# Side-chain swaps in a minibinder against a clostridial HEAT repeat protein

The target was a HEAT repeat protein from Clostridia.

Target sequence: MNNQFEEKNALMENLIACTNSDNYKIRAAAYTALGNFVDIDEVLYKMKDGLVDSNPEVREASVKSLRKIYNERKEKEFFQIWLREIEDLRKIS

Starting minibinder sequence: SETERERRARVERALARILKEFSKLMDDPRTTPADVIRFLEERVLEFVKKSPRLRRLAREKFGEARANLGKVSDPEIYAQAITIALMVMNLA

The two are predicted to dock like this:
């Protein structure tokens, strides 16, 4: 909401711009860094471009980042389901 | 004092310049991951030269990247170094 949100958003936008670099090492580095933005759907959509990049190192970076994002989201979804079951048990008790 | 729009424009201009130089550095097959860390640290320290706090933060973070040399892949080093540069520059 404050400076931290604006700084995170600016960082994300800068990294997305780096995925358009003519240099594949910069593109691969950008896709690797974007794997830390697990809650942002725009990042997932951008990862699709990385999956079809002409360079295999960029494709590998995109796959690793997508796996990281999906694993972290899957853990959050599992934890939220578990919390709901506990809350339901507490309400009945 | 500088507005958020002016600050973003300043960062974007510096980033464009750094990326042009960085691309040239990366085209050299002799460039090592350590060279990449040094290159980015030098540019960031100049960008934040008027802030002792940000200069100290930059040195600490690039030191962390340097400590990862040989422990993680080259793309991971590059990702770490670029992320540090962008984080520090956006705090300026």
């Amino acid at each position: 909401m404050n400076n931290q949100f604006e700084e995170k958003n600016a960082l994300m936008e800068n990294l997305i711009a780096c995925t358009n670099s003519d240099n594949y090492k910069i593109r691969a580095a950008a896709y690797t860094a974007l794997g830390n933005f697990v809650d942002i759907d725009e990042v997932l959509y951008k990862m699709k471009d990385g999956l079809v990049d002409s360079n295999p190192e960029v494709r590998e970076a995109s796959v690793k980042s997508l796996r990281k994002i999906y694993n972290e989201r899957k853990e959050k979804e599992f934890f939220q389901i578990w919390l709901r079951e506990i809350e339901d048990l507490r309400k009945i008790s | 004092s500088e507005t958020e729009r002016e600050r973003r424009a300043r960062v974007e201009r510096a980033l464009a310049r750094i990326l042009k130089e960085f691309s040239k550095l990366m085209d050299d097959p002799r460039t090592t991951p350590a060279d990449v860390i040094r290159f980015l640290e030098e540019r960031v320290l100049e960008f934040v030269k008027k802030s002792p706090r940000l200069r100290r933060l930059a040195r600490e973070k690039f030191g962390e990247a340097r400590a990862n040399l040989g422990k993680v892949s080259d793309p991971e080093i590059y990702a770490q170094a670029i992320t540090i540069a962008l984080m520090v520059m956006n705090l300026a």

All structures and outcomes here are a model's predictions, plausible but untested by experiment.

## P75T

Swapping proline for threonine at position 75, in the binder's fourth helix, made the design rank far better. P75 had only grazed target E57, whereas T75 hydrogen-bonded to it and rested against target A28. Threonine offers a hydroxyl for a carboxylate and a methyl group for a small nonpolar neighbour, which probably suited this mixed patch. The variant became the parent, the design on which further swaps were made.

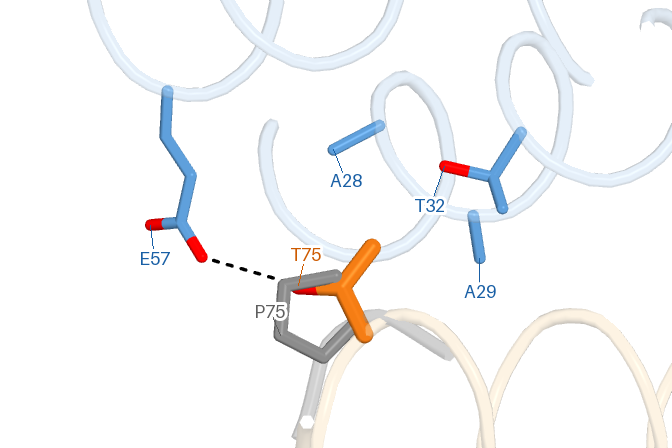
P75T beside target A28, A29, T32 and E57, with the old side chain in gray, the new one in orange and target residues in blue. Here and below, any dashes link polar atoms that lie close in one sampled model; some don't hold up in repeat predictions, and the text doesn't count them.

## L86K

With L86K, also in helix 4, predicted binding was far weaker. The parent's leucine lay against target L11, N14 and L15, but the lysine variant could not be placed reliably on the target. Burying a charge beside two leucines costs water contacts without supplying a partner, a likely reason for the drop. L86 stayed.

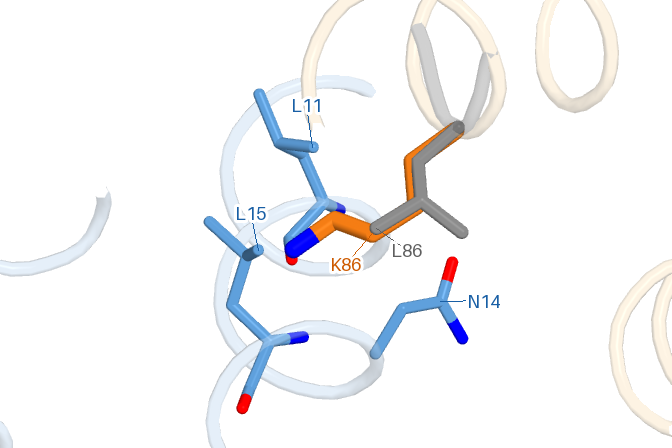
L86K laid onto the parent's pose, with target L11, N14 and L15.

## I82V

Trimming I82 in helix 4 to valine gave a variant that ranked far worse. Isoleucine had brushed target L15 and A29, and valine reached only L15. Elsewhere, binder S23 lost a hydrogen bond to target N23, and binder T83 lost its packing against target L11. A lightly touching residue may thus help seat the whole binder. The parent kept I82.

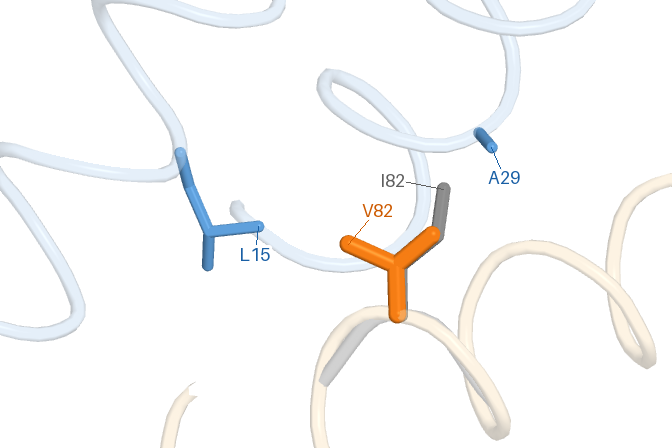
I82V with target L15 and A29.

## N90H

Histidine in place of N90, near the end of helix 4, ranked far worse than the parent. The asparagine's hydrogen bond to target N14 gave way to glancing contacts with target E7, A10, L11 and N14. Histidine can form hydrogen bonds too, but its ring apparently fitted less well than the compact amide. The swap was dropped.

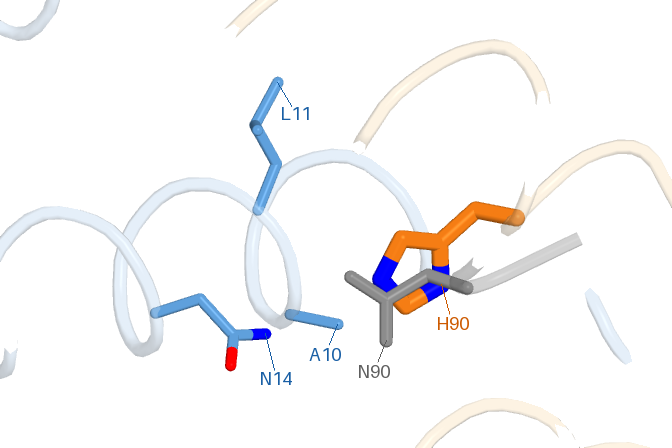
N90H with target A10, L11 and N14.

## S23Y

In helix 1, S23Y greatly weakened predicted binding. Serine had been hydrogen-bonded to target N23, with both backbone and side-chain atoms taking part. The tyrosine variant had no dependable bound arrangement, so its contacts could not be read. Both residues carry a hydroxyl, but tyrosine holds it beyond a large ring, probably too far out for so close a partner. S23 remained.

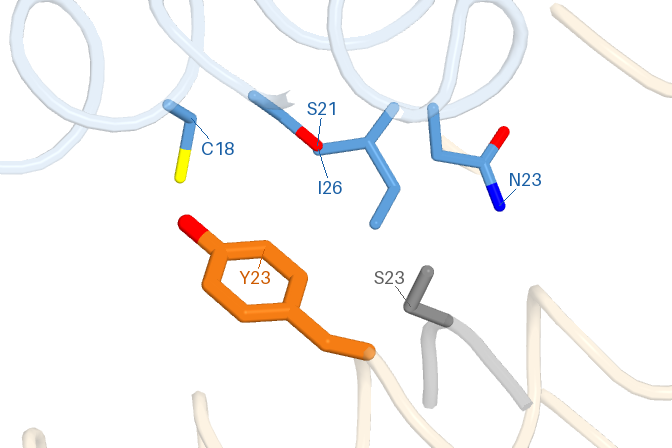
S23Y with target C18, S21, N23 and I26.

## N90F

The variant carrying phenylalanine at binder position 90 ranked worse. Its ring lay against target A10 and N14 but could not replace the asparagine's hydrogen bond to N14. Over in helix 1, binder S23 lost a hydrogen bond to target N23, and binder M26 lost a backbone hydrogen bond to target K25. The added packing seemingly did not repay these losses, and N90 was retained.

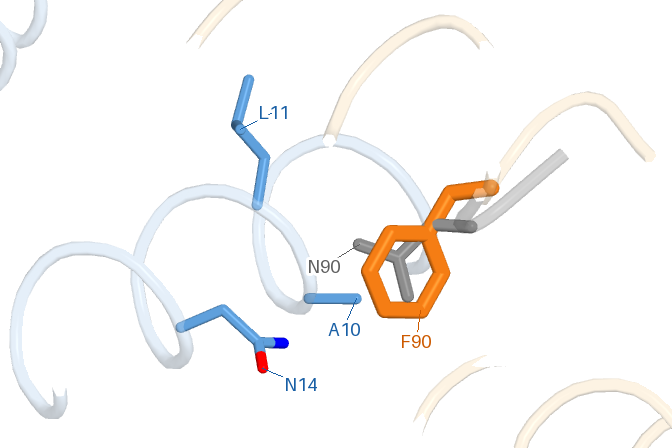
N90F with target A10, L11 and N14.

## L86Y

Predicted binding fell sharply when binder L86 became tyrosine. Where leucine had nestled among target L11, N14 and L15, the model now found no trustworthy placement for the binder. Together with L86K, this suggested a site suited to a medium-sized aliphatic side chain, with little tolerance for a charge or a bulky, polar-tipped ring. The parent was unchanged.

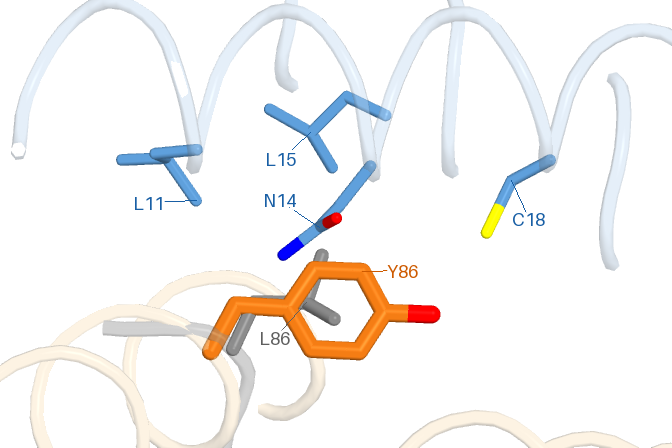
L86Y with target L11, N14, L15 and C18.

## T75A

Reducing binder T75 to alanine made the design rank far worse. Alanine merely skimmed target T32, giving up both the packing against target A28 and the hydrogen bond to target E57. The backbone hydrogen bond between binder M26 and target K25 also disappeared. Since proline and alanine both fell well short, the gain from P75T probably came from threonine's own contacts more than from the removal of proline. T75 stayed.

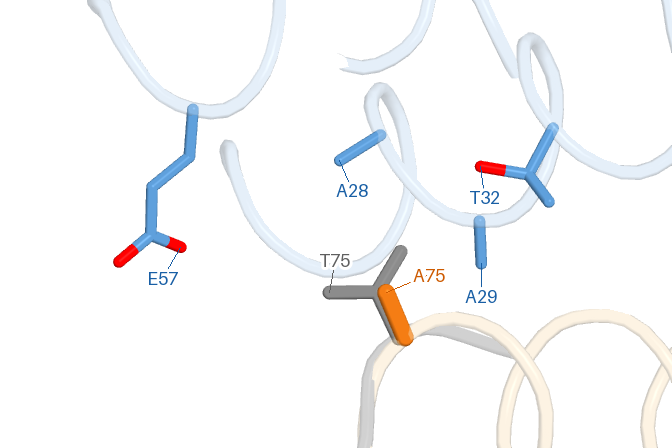
T75A with target A28, A29, T32 and E57.

## A79L

A79L, in helix 4, led to much weaker predicted binding. The alanine's methyl group had fitted against target A29, T32 and A33, while the leucine variant's position on the target was uncertain. Small side chains let helices approach closely, so leucine may have wedged them apart. The swap was set aside.

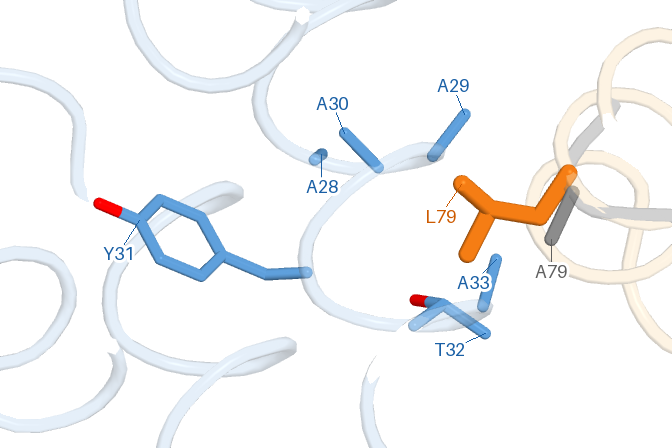
A79L laid onto the parent's pose, with target A28, A29, A30, Y31, T32 and A33.

## L91R

Arginine in place of L91, at the tip of helix 4, ranked better. Leucine had leaned on target E7 without answering its negative charge. Arginine preserved that packing and added a salt bridge to E7, the likely source of the gain. This variant, carrying P75T and L91R, became the parent.

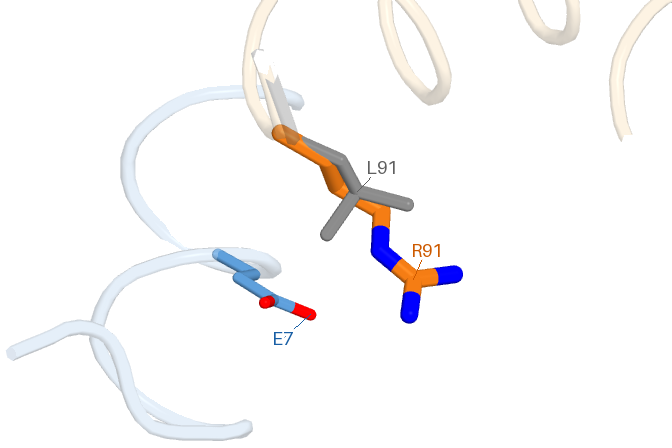
L91R with target E7.

## D27V

Changing D27 in helix 1 to valine left predicted binding far weaker. Aspartate had hydrogen-bonded to target N23, whereas valine made no lasting contact with the target. Binder S23, a helical turn away, lost a hydrogen bond to N23 as well, suggesting that the serine and aspartate supported each other at this target loop. D27 was kept.

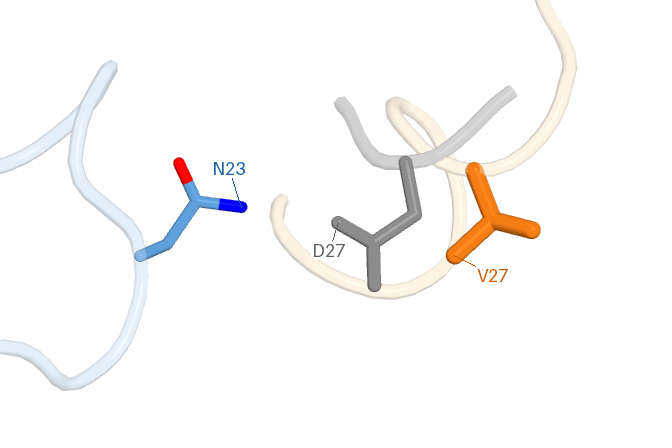
D27V with target N23.

## A79L alongside R91

Made in the parent that now carried R91, A79L again ranked far worse. Alanine's close fit against target A29, T32 and A33 once more gave way to an unreliable model of the complex. A salt bridge farther along the helix evidently could not offset the presumed crowding, and A79 stayed.

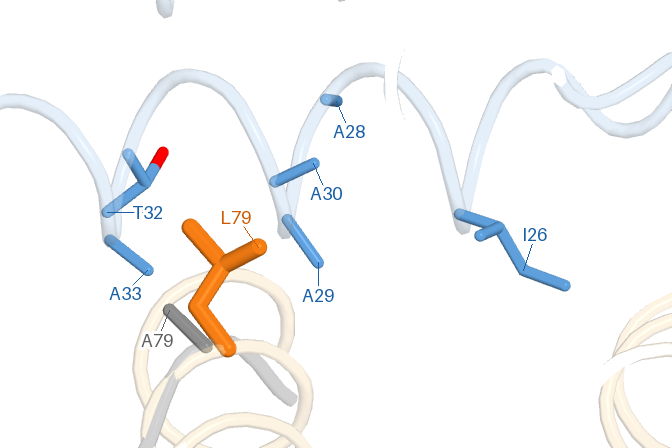
A79L laid onto the parent's pose, with target I26, A28, A29, A30, T32 and A33.

## A79V

Valine at binder position 79 also ranked far below the parent. Although smaller than leucine, it likewise yielded no convincing bound structure. Valine branches right beside the backbone, and the space against target A29, T32 and A33 seemed to admit little more than a methyl group. The parent retained alanine.

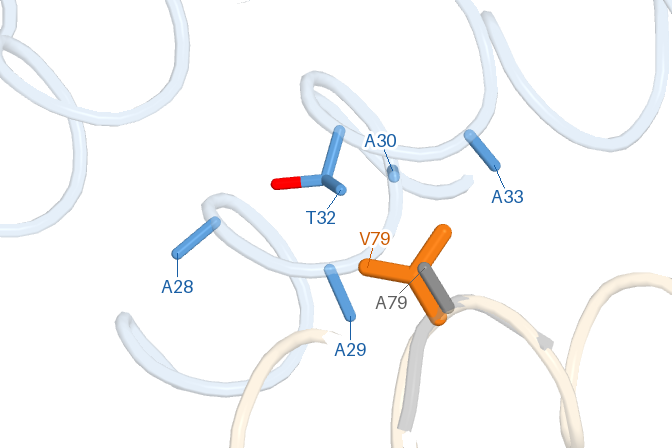
A79V laid onto the parent's pose, with target A28, A29, A30, T32 and A33.

## N90Y

With tyrosine replacing binder N90, predicted binding was far weaker. Locally the swap looked reasonable, since tyrosine still hydrogen-bonded to target N14 and also pressed against target A10. However, binder S23 lost its hydrogen bonding to target N23. All three rings tried here ranked below asparagine, with or without a bond to N14, so size and shape probably mattered too. N90 remained.

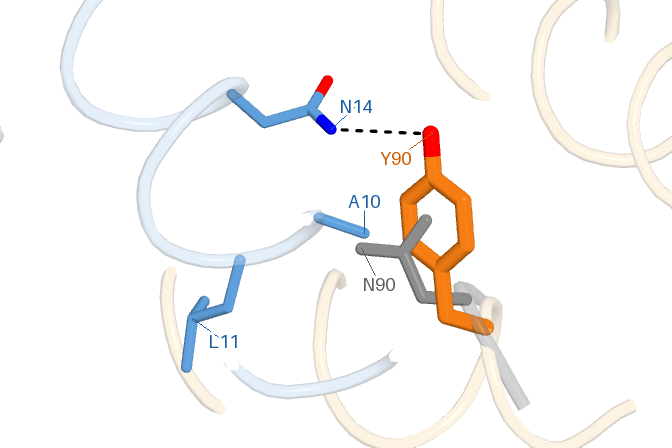
N90Y with target A10, L11 and N14.

## E76I

The helix 4 swap E76I ranked far worse. Glutamate and isoleucine each made only marginal contact with target T32, so the contacts did not explain the result. E76 was kept.

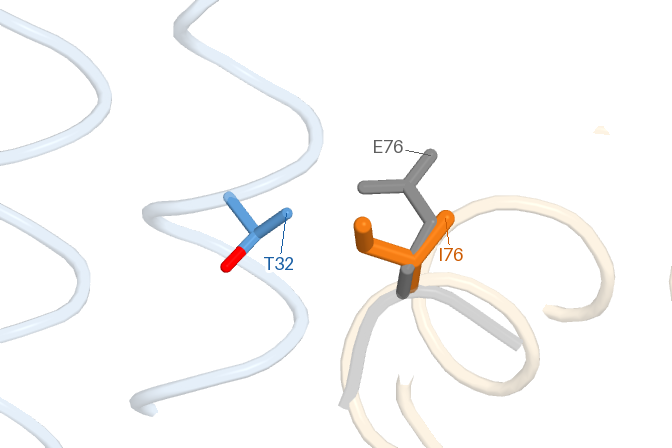
E76I with target T32.

## L15K

Replacing the binder's L15, in helix 1, with lysine strengthened predicted binding. Leucine had simply rested against target N14, while lysine formed a hydrogen bond to it. An amino group is a natural donor for an amide oxygen, which plausibly made it the better match. Unlike position 86, this position had not been packed against the target's leucines, perhaps explaining why lysine fared so differently. The swap was carried forward.

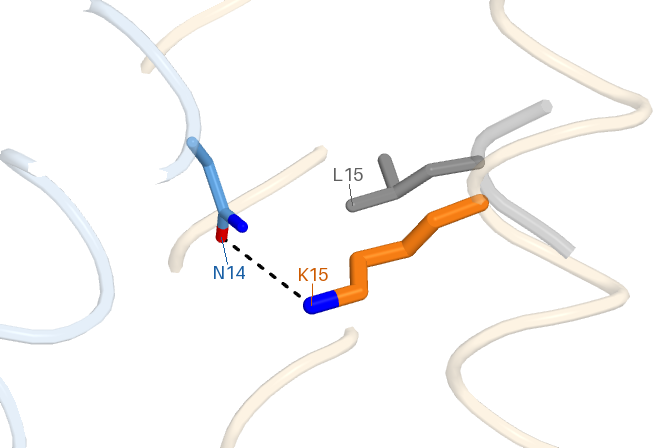
Binder swap L15K with target N14.

## L15K, P75T and L91R together

The best design overall combined these three swaps. It ranked far better than the start, and its interface was predicted with confidence.

Final sequence: SETERERRARVERAKARILKEFSKLMDDPRTTPADVIRFLEERVLEFVKKSPRLRRLAREKFGEARANLGKVSDTEIYAQAITIALMVMNRA

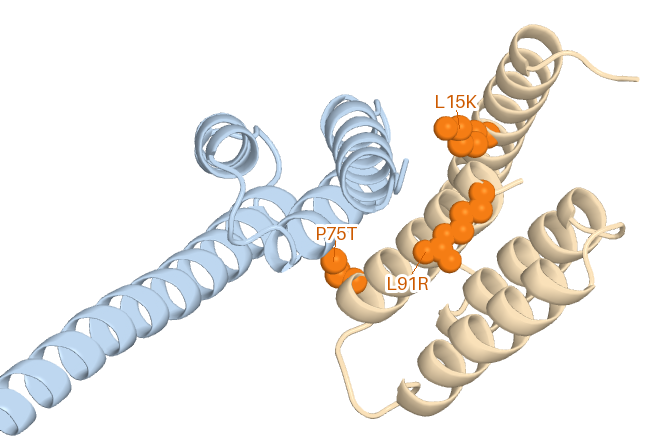
The whole final complex, with the target in pale blue, the binder in pale orange and the changed side chains K15, T75 and R91 as orange spheres.

## What the predictions favored against this target

Binder helices 1 and 4 carried the interface. On helix 4, the predictions favored threonine at 75 for target A28 and E57, and a very small side chain, alanine, at 79 against target A29, T32 and A33. Aliphatic I82 and L86 suited the region around target L15. The compact amide of N90 was preferred beside target N14, and positively charged R91 opposite target E7. Binder T83 and M87 covered target L11, though neither was varied.

On helix 1, the predictions favored hydrogen-bonding side chains: K15 for target N14, and the short S23 and D27 for target N23. Binder L19, F22 and M26, also never varied, supplied packing against target C18, I26 and K25, respectively.

The changes to avoid, by these predictions, were extra bulk at 23 or 79, rings at 90, lysine or tyrosine at 86, a shorter side chain at 82, and nonpolar replacements at 27, 75 or 76. Each predicted gain came from giving a polar target residue a polar partner while leaving the close nonpolar packing intact.